The target is the disease resistance protein At3g14460 from Solanoideae, or possibly one domain of it: MEGGSGQFDPLPNLEYLDLHFVYNLKCVSHFGLYLGLRFSKLRHLHISKCASLTCLFNDGGACSVPKHLEEITISNCHQLVELFVQCSSSDQATLINSEIPRVRKLELYELPELGTLGEPQSMWEHLEELTVIDCDRLRKLPLSIQTSKNIKIIEGESKWWSQLEWDDDNFKSNLERCYKELS

The starting binder is an antibody Fv: VH: QVQLVQSGAEVKKPGSSVKVSCKASGGYIYYFQFSWVRQAPGQGLEWMGWIRPFPDYKNYAQKFQGRVIITADESSNTAYMELNSLKSEDTAVYYCAKSHTRYYYYIYGGSDDDEFIWGQGTMVTVSS VL: DIVLTQTPLSLPVSLGDQASISCRSSQSLLDSDGNNQLHWYLQKPGQSPKLLIYKASNRASGVPDRFSGSGSGTDFTLKISRVEAEDLGVYFCSQKIGLRGETFGAGTKLELK

Backbone model:
Amino acid sequence: MEGGSGQFDPLPNLEYLDLHFVYNLKCVSHFGLYLGLRFSKLRHLHISKCASLTCLFNDGGACSVPKHLEEITISNCHQLVELFVQCSSSDQATLINSEIPRVRKLELYELPELGTLGEPQSMWEHLEELTVIDCDRLRKLPLSIQTSKNIKIIEGESKWWSQLEWDDDNFKSNLERCYKELS
Amino acid sequence: QVQLVQSGAEVKKPGSSVKVSCKASGGYIYYFQFSWVRQAPGQGLEWMGWIRPFPDYKNYAQKFQGRVIITADESSNTAYMELNSLKSEDTAVYYCAKSHTRYYYYIYGGSDDDEFIWGQGTMVTVSS
Amino acid sequence: DIVLTQTPLSLPVSLGDQASISCRSSQSLLDSDGNNQLHWYLQKPGQSPKLLIYKASNRASGVPDRFSGSGSGTDFTLKISRVEAEDLGVYFCSQKIGLRGETFGAGTKLELK
């Protein structure tokens, strides 16, 4: 019996969500839980100037990571530390492998505390476009040769690009062909 | 339906500045990309820069870097272009234009907007 | 920087002629969504530019069927199947892809012989 699922999602067909100046928002998952939103058809997420936001989604609630999420743009969220928080360490649970979102575009603007995009690396295997501007703490891309096959373009400042840490020289060489410097 | 209305013509002396406004109606400027383009008499179109209020990012043409300031004010739904240190060769019609944008207004949905809308133009004359 | 090269720069025609204008880009204008970010405008004297074709091949609202756009990647063409007097003026191609600056072609003046 699905006790919690007896509540209707008031926006079951929501494909586009924009959160602008939601200053009490700490996590989009919590926002979804509070409003009963399941995000079952969410494809595009835009977030700007959400001053308390520390992460986007975690797998610890009734609101799981949106499976159809294709595009994410985040700007001026000065407390955002990571995008996807994997589940509790006690479970090592597996955000798992079978329901991974297929993000194609990720645009990140002025996120001074963002240190990681999150795990697992397979979450990014469909990524085609990455933009990183003024995200000085993001020094490692959670990508490998295997998970970066779809990358078409990476845009960012040369200072950021030069600060990236690389596990594999072949990987660096492969991605560098997709890199387009922004002034 | 989106409309862009620009401020009136201006006559300026060399060395001064001009600030042209572009007020939008029929949509929120937060979701638009605004370009500023000028056209000197008898000449082609010259891009000066653009702003996306979301995600608060700007790109200026190299020729105008350091002299142009492009801003948007969400409360008045108005974009601005300020050009400093005016010279006689800055005499031109200045246009604002809205291009393709993504439109995310309501919690349950949004749409792509394929409308390309230009303002009426603002003549700026720089003469001594 | 992306350079757009229009040819010809001047195109004398008789009314009723077919006209063809080329725009060549120094880099591909195909974005990750599969759209070619190349647009065509007509500017008549004393007027703002008016959009004719967006994303290479889509006619803007109110644009007659005699206008068509084609091409992909770097090579684009605007065709007018039967030139009318109201079609005279200067045609510009423009590009706006990603976070880069916009570029305009130099223009093609469509004028009577």
């Amino acid at each position: 019996m699905e006790g919690g699922s007896g509540q209707f999602d008031p926006l079951p067909n929501l494909e586009y969500l924009d959160l602008h100046f939601v200053y009490n928002l700490k996590c989009v998952s919590h926002f979804g839980l509070y409003l009963g939103l399941r995000f079952s058809k969410l494809r595009h997420l835009h977030i700007s100037k959400c001053a308390s936001l520390t992460c986007l989604f975690n797998d610890g609630g009734a609101c799981s990571v949106p499976k159809h999420l294709e595009e994410i743009t985040i700007s001026n969220c000065h407390q955002l530390v990571e995008l996807f928080v994997q589940c509790s360490s006690s479970d090592q649970a597996t955000l798992i492998n079978s329901e991974i979102p297929r993000v194609r575009k990720l645009e990140l603007y002025e996120l001074p505390e963002l240190g990681t995009l999150g795990e697992p690396q397979s979450m990014w295997e469909h990524l085609e476009e990455l933009t990183v501007i003024d995200c000085d703490r993001l020094r490692k891309l959670p990508l490998s040769i295997q998970t970066s096959k779809n990358i078409k373009i990476i845009e960012g400042e040369s200072k950021w690009w030069s600060q990236l840490e690389w596990d594999d020289d072949n990987f660096k060489s492969n991605l560098e062909r997709c890199y387009k410097e922004l002034s | 339906q989106v409309q862009l209305v620009q401020s009136g013509a201006e006559v300026k002396k060399p060395g001064s500045s001009v600030k042209v406004s572009c007020k939008a109606s029929g949509g929120y400027i937060y979701y638009f990309q605004f370009s500023w383009v000028r056209q000197a008499p008898g000449q082609g179109l010259e891009w000066m820069g653009w702003i996306r209020p979301f995600p608060d990012y700007k790109n200026y043409a190299q020729k105008f870097q350091g002299r142009v300031i492009i801003t948007a004010d969400e409360s008045s739904n108005t974009a601005y272009m300020e050009l400093n240190s005016l010279k006689s060769e800055d005499t031109a019609v200045y246009y604002c234009a809205k291009s393709h944008t993504r439109y995310y207004y309501y919690i349950y949905g949004g749409s792509d907007d394929d409308e390309f809308i230009w303002g009426q133009g603002t003549m700026v004359t720089v003469s001594s | 920087d992306i350079v757009l090269t229009q040819t010809p720069l001047s195109l004398p025609v008789s009314l009723g002629d077919q006209a063809s204008i080329s725009c060549r880009s120094s880099q591909s204008l195909l974005d990750s969504d599969g759209n070619n970010q190349l647009h065509w405008y007509l500017q008549k004297p004393g007027q703002s530019p008016k959009l004719l074709i967006y994303k290479a091949s889509n006619r803007a609202s109110g644009v007659p069927d005699r206008f068509s756009g084609s091409g992909s990647g770097t090579d684009f063409t605007l065709k007018i199947s039967r030139v009318e007097a109201e079609d005279l003026g200067v045609y510009f191609c423009s590009q706006k892809i990603g976070l880069r600056g916009e570029t305009f072609g130099a223009g093609t003046k469509l004028e009577l012989k």

Binder residues carry H: for the heavy chain or L: for the light, target residues have no prefix, and numbering runs sequentially along each chain. Every structure and outcome here is computed, and none is measured.

The site lies mostly on the target's strands. CDR-H1 meets Asp18 and His20, while CDR-H2 stretches from His46 and Ser48 across Thr73 to Tyr109 and Ile133. CDR-H3 and CDR-L1 face a charged patch that includes Glu71, Lys105 and Glu129, and CDR-L3 reaches Leu182.

The first design carries L:R100K in CDR-L3, where the arginine only grazes Glu155 and Lys180. It is predicted to bind far worse than the start, and cannot be placed confidently on the target. Such faint contacts do not explain the loss, particularly as the charge is kept.

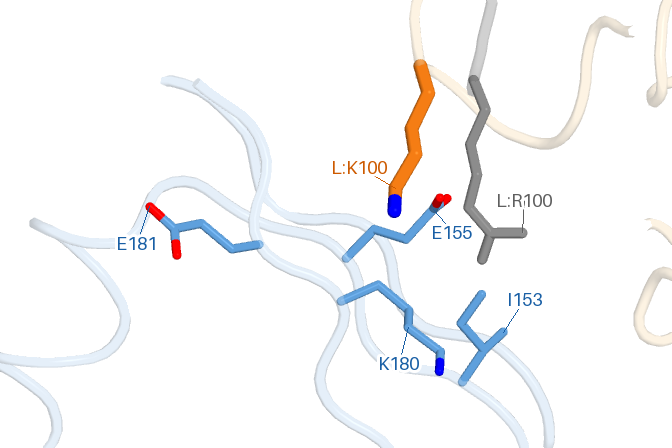
L:R100K is shown near Glu155 and Lys180, with the old side chain gray, the new one orange and target residues blue. Dashes in these pictures mark polar contacts in a single prediction; only those that persist from model to model count as bonds in the text.

H:D56Q replaces a CDR-H2 aspartate that brushes Lys49, Ser75 and Asn76. The design scores far below the start. No reliable pose emerges, though the longer side chain may be hard to accommodate here.

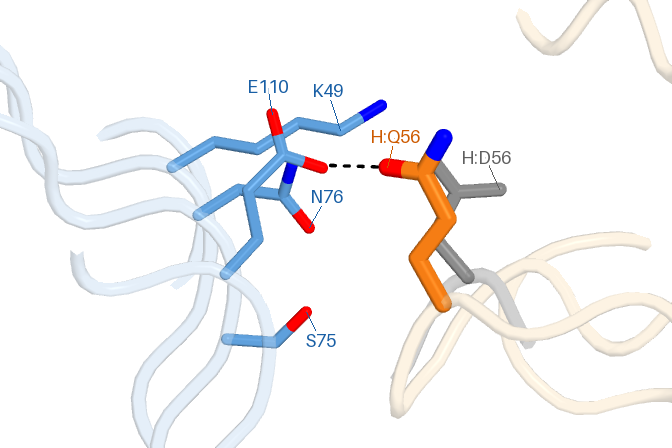
H:D56Q is shown beside Lys49, Ser75 and Asn76.

In CDR-H3, H:Y103H changes a tyrosine with no stable target contact, and H:Y104F one that rests on Tyr16 and His46. The pair is predicted to boost binding, giving the best design so far. The pose shifts: H:His103 lies against His46 and Thr73 and hydrogen-bonds to the latter, H:Phe104 disengages, and H:Arg102 moves its salt bridge from Glu71 to Glu129. A compact, polar ring may suit this partly polar surface, but neither mutation can be credited alone.

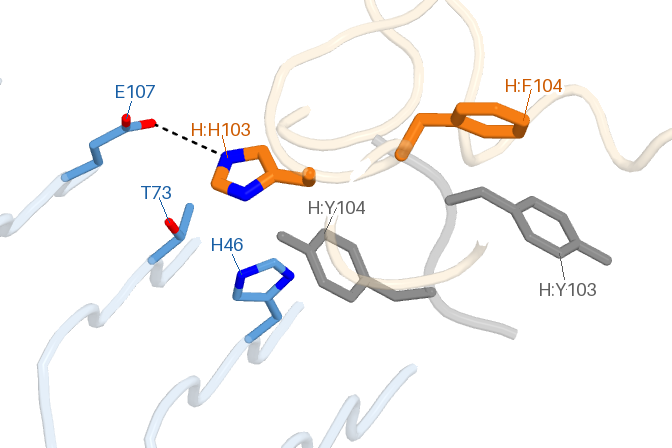
H:Y103H and H:Y104F appear near His46, Thr73 and Glu107, with the old binder laid onto the new pose.

Added to that design, H:E115L alters a CDR-H3 glutamate that has no lasting contact with the target. The result is a predicted gain, and the mutation is carried forward. The leucine makes no lasting contact either, but H:Tyr30 now meets Asp18, H:Asp56 meets Lys49 and H:His103 meets Glu107, while H:Tyr31 loses its hydrogen bond to Asp18. The effect is probably indirect, perhaps through loop shape or reduced negative charge.

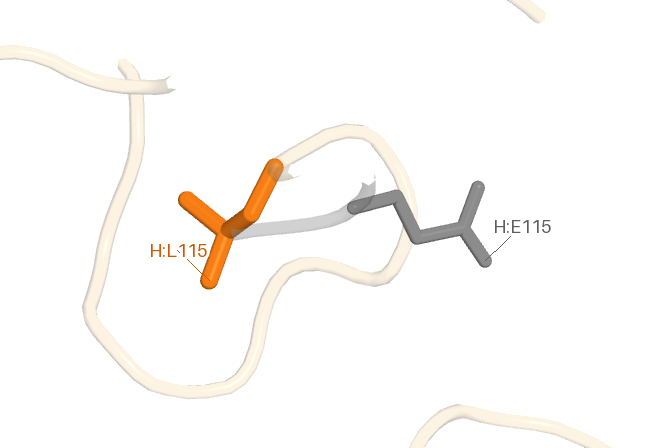
H:E115L is shown with no target residue close enough to draw.

H:R102Y replaces a CDR-H3 arginine that lies against Lys105 despite their like charges. Predicted binding falls far below that of the best design so far. The tyrosine rests on His46, and H:Asp56 loses its salt bridge to Lys49. Glutamates surround Lys105, so a positive charge here is probably worth more than the repulsion costs.

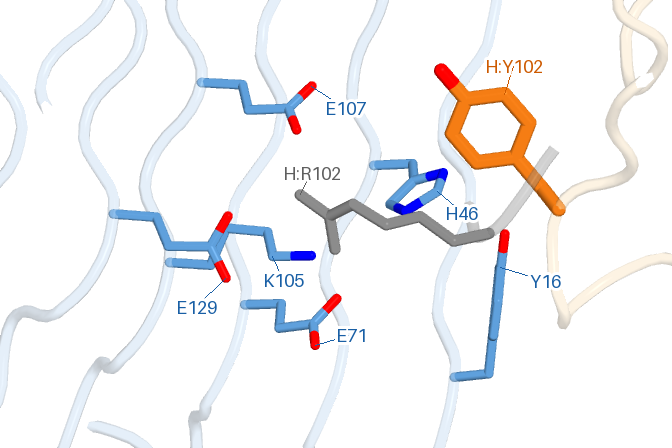
H:R102Y is shown among His46, Glu71, Lys105, Glu107 and Glu129.

The next design combines H:D56A, H:D113G and L:S32T. H:Asp56 forms a salt bridge with Lys49, H:Asp113 in CDR-H3 has no regular partner, and L:Ser32 in CDR-L1 hydrogen-bonds to Glu129. The combination is predicted to bind better and becomes the best design so far. H:Ala56 bonds to Ser75 through its backbone, as H:Pro55 did before, and L:Thr32 keeps the bond to Glu129. Nearby, H:Arg52 gains a hydrogen bond to Tyr109, H:Phe54 reaches Ser75 and H:Pro55 meets Thr73. A small residue at H:56 may let CDR-H2 settle closer, although the mutations are not tested separately.

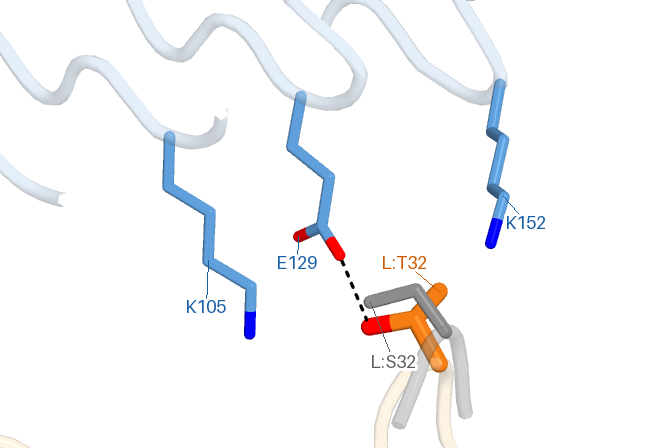
L:S32T is shown near Lys105, Glu129 and Lys152.

H:P55Q, H:F104H and H:Y106H change the proline lying on Thr73 and Tyr109, the phenylalanine now on His46, and a CDR-H3 tyrosine on Tyr16. A large predicted loss follows. H:Gln55 hydrogen-bonds to Glu107 but leaves Thr73, H:His104 holds no stable contact, and H:His106 touches Tyr16 and His44. H:Tyr30 and H:Phe54 both leave Ser48, suggesting that the new polar bonds do not repay the disturbed packing.

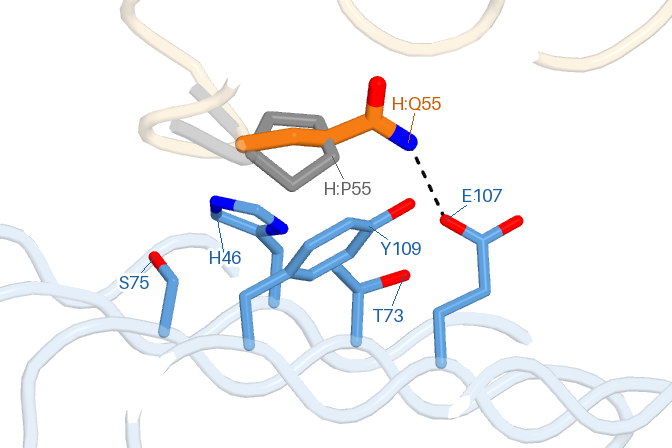
H:P55Q is shown with Thr73, Glu107 and Tyr109.

Another design joins H:Y28F, at a CDR-H1 tyrosine that skims His20, with H:R52K and H:P55K, at residues that both engage Tyr109. It scores far below the best design so far, and its placement is uncertain. Losing the arginine's bonding geometry or the proline's rigidity could unsettle CDR-H2.

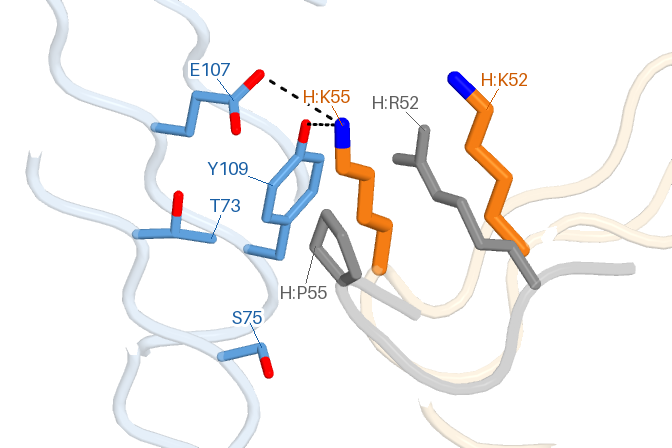
H:P55K and H:R52K are shown near Thr73, Ser75, Glu107 and Tyr109.

H:Y28L alone removes the ring that skims His20. Predicted binding is essentially unchanged, and the mutation is not kept. The leucine finds no consistent partner, so this position appears to contribute little.

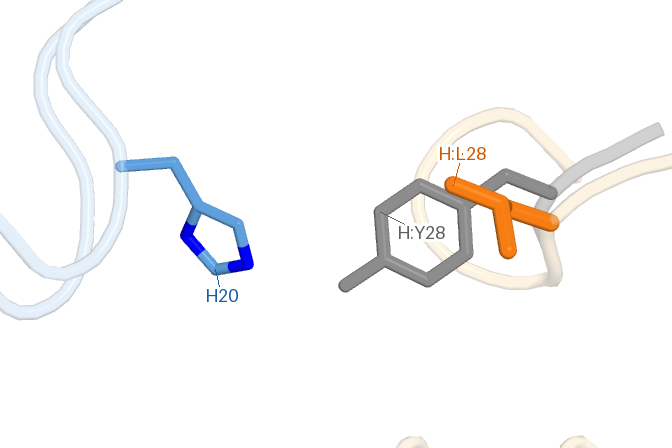
H:Y28L is shown beside His20.

H:F54I replaces the ring covering His46, Ser48, Thr73 and Ser75, while L:L99F enlarges the CDR-L3 leucine against Leu182. Together they are predicted to diminish binding sharply, leaving no dependable pose. A branched isoleucine may fail to cover what a flat ring does, or the light-chain phenylalanine may crowd its site.

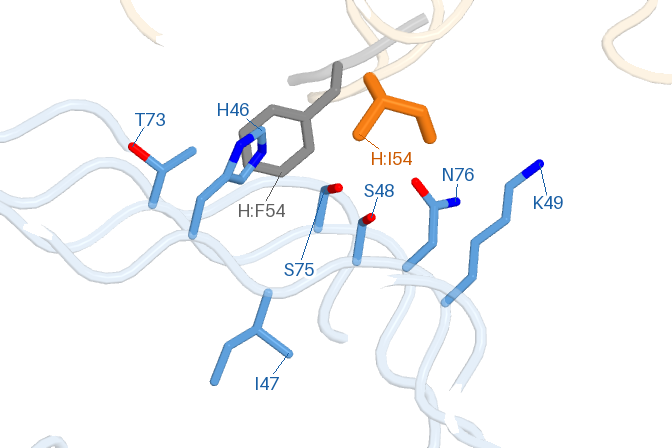
H:F54I is shown over His46, Ser48, Thr73 and Ser75.

H:Y57L, H:R102K and L:D33Y come next. H:Tyr57 lies on Tyr109 and Ile133, H:Arg102 now forms salt bridges with Glu71 and Glu107, and L:Asp33 pairs with Lys105. This design is predicted to bind far worse. H:Leu57 keeps the same neighbours and L:Tyr33 hydrogen-bonds to Lys105 and Glu129, but the salt bridges disappear while H:Lys102 remains near Lys105. Broken charge pairing is a likely cause.

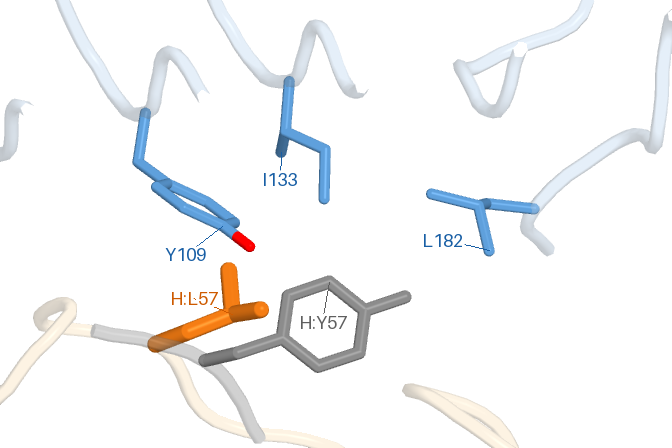
H:Y57L is shown with Tyr109, Ile133 and Leu182.

H:Y31W, at a CDR-H1 tyrosine only lightly touching Asp18, is paired with H:F54L, at the ring spanning His46, Ser48, Thr73 and Ser75. The predicted loss is large. The tryptophan makes no stable contact, H:Leu54 touches just His20 and His46, and the hydrogen bonds from H:Tyr30 to Asp18 and H:Ala56 to Ser75 vanish. The phenyl ring may help seat both loops, though the bulky tryptophan could also displace them.

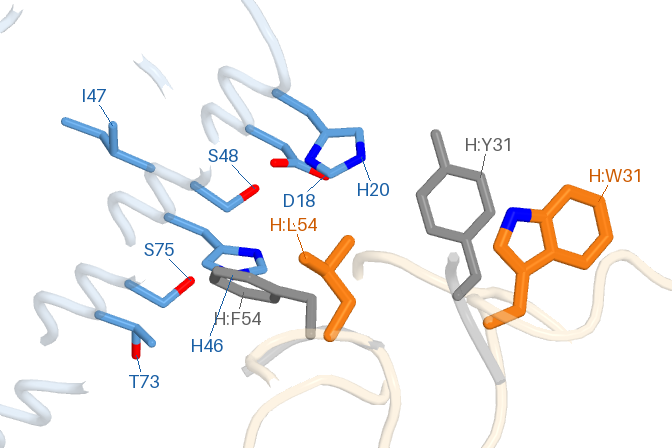
H:F54L and H:Y31W are shown near Asp18, His20, His46 and Ser48.

H:P55Y and H:R102W put aromatic rings in place of the proline on Thr73 and Tyr109 and the arginine bridging Glu71 and Glu107. The pair scores far below the best design so far, with no trustworthy pose. Added bulk and lost charge are both plausible reasons.

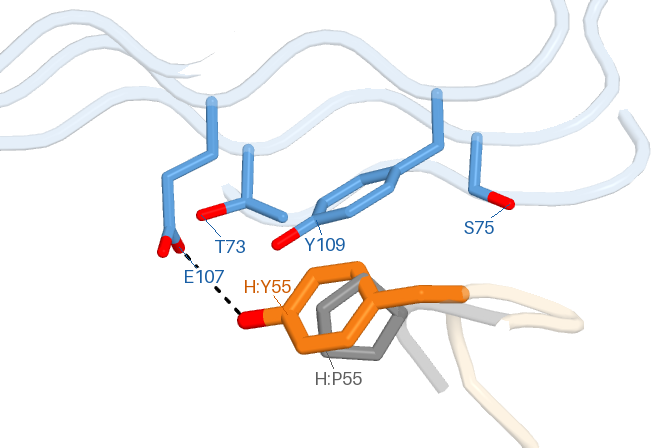
H:P55Y is shown with Thr73, Ser75, Glu107 and Tyr109.

H:Y31T, H:A56L and L:L99F alter the tyrosine brushing Asp18, the alanine whose backbone bonds to Ser75, and the leucine on Leu182. Binding is predicted to be much worse, and the arrangement of the complex is unresolved. Leucine at H:56 may be too large, as glutamine may be, but L:L99F is also shared with an earlier losing design.

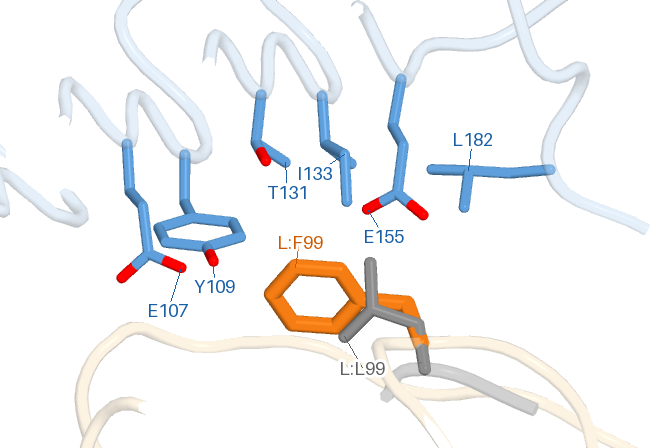
L:L99F is shown near Tyr109, Ile133, Glu155 and Leu182.

With H:P55L and H:F104V, branched hydrophobic side chains replace the proline on Thr73 and Tyr109 and the ring on His46. This brings a steep predicted loss. H:Leu55 retains only Tyr109, H:Val104 loses touch with the target, and H:Tyr30 and H:Phe54 again leave Ser48. Polar replacements at these positions behave similarly, which suggests that shape matters more than hydrophobicity.

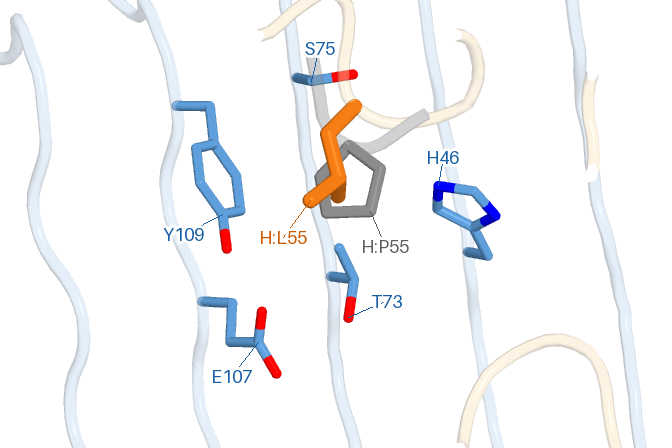
H:P55L is shown with His46, Thr73 and Tyr109.

H:Y30H, H:F54Q and H:R102K span the heavy-chain loops. H:Tyr30 hydrogen-bonds to Asp18 and lies against His20 and Ser48, H:Phe54 covers the adjoining patch, and H:Arg102 pairs with Glu71 and Glu107. The design is predicted to bind worse. H:His30 merely grazes His20, H:Gln54 trades broad packing for a hydrogen bond to Ser75, and H:Lys102 bridges only to Glu71. Each replacement engages less of the target, which probably accounts for the loss.

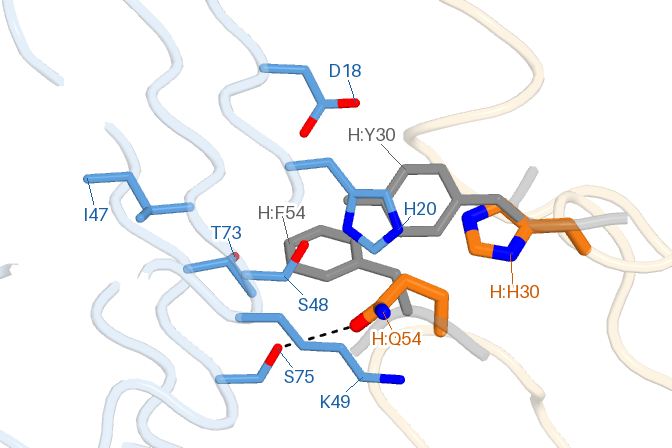
H:F54Q and H:Y30H are shown near Asp18, His20, Ser48 and Ser75.

H:Y28R, H:Y30A and H:R102I replace the tyrosine skimming His20, the tyrosine bonded to Asp18, and the arginine paired with Glu71 and Glu107. They are predicted to diminish binding greatly. No pose is convincing, but alanine and isoleucine lack the groups needed for that hydrogen bond and those salt bridges, which may explain the result.

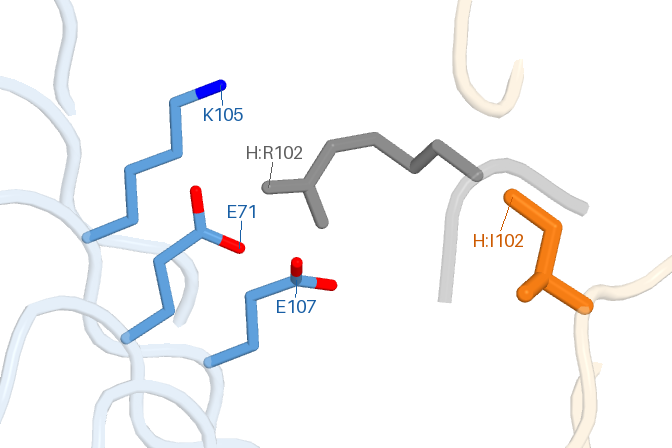
H:R102I appears near Glu71, Lys105 and Glu107, with the variant laid onto the earlier design's pose.

The best design overall carries H:D56A, H:Y103H, H:Y104F, H:D113G, H:E115L and L:S32T. It is predicted to bind far better than the start, with a confidently modelled interface.

Its sequence is: VH: QVQLVQSGAEVKKPGSSVKVSCKASGGYIYYFQFSWVRQAPGQGLEWMGWIRPFPAYKNYAQKFQGRVIITADESSNTAYMELNSLKSEDTAVYYCAKSHTRHFYYIYGGSDGDLFIWGQGTMVTVSS VL: DIVLTQTPLSLPVSLGDQASISCRSSQSLLDTDGNNQLHWYLQKPGQSPKLLIYKASNRASGVPDRFSGSGSGTDFTLKISRVEAEDLGVYFCSQKIGLRGETFGAGTKLELK

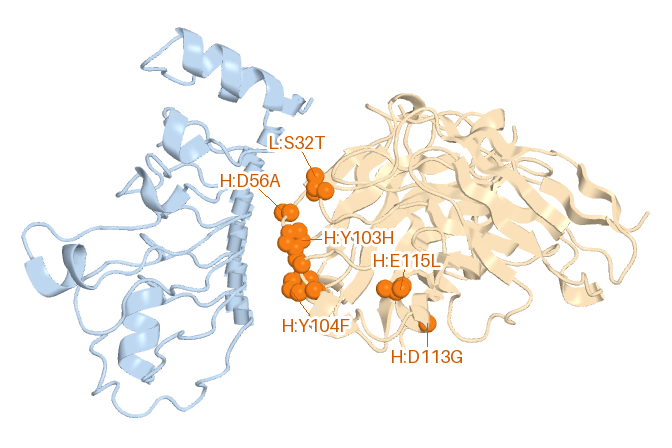
The whole final complex is shown with the target pale blue, the binder pale orange and side chains that differ from the start as orange spheres.

The predictions favor a binder that lays rings across the target's strands: H:Tyr30 on Asp18, His20 and Ser48, H:Phe54 on His46, Ser48, Thr73 and Ser75, and H:Tyr57 on Tyr109 and Ile133. Within CDR-H2 they favor a compact H:Pro55 and a small H:Ala56, with H:Arg52 bonded to Tyr109. In CDR-H3, H:His103 supplies a polar ring for Thr73 and Glu107, while H:Phe104 and H:Tyr106 rest on His46 and Tyr16. The charged patch is best matched by H:Arg102 for Glu71 and Glu107, L:Asp33 for Lys105, and a small hydroxyl side chain at L:32 for Glu129. Away from the contacts, leucine is preferred to glutamate at H:115.

The predictions argue against replacing H:Arg102, H:Phe54 or H:Pro55, adding bulk at H:56 or L:99, and treating lysine as equivalent to arginine, even at the peripheral L:100. Among these warnings, only those for H:56, H:102 and L:100 have support from single mutations; the others are inferred from combinations.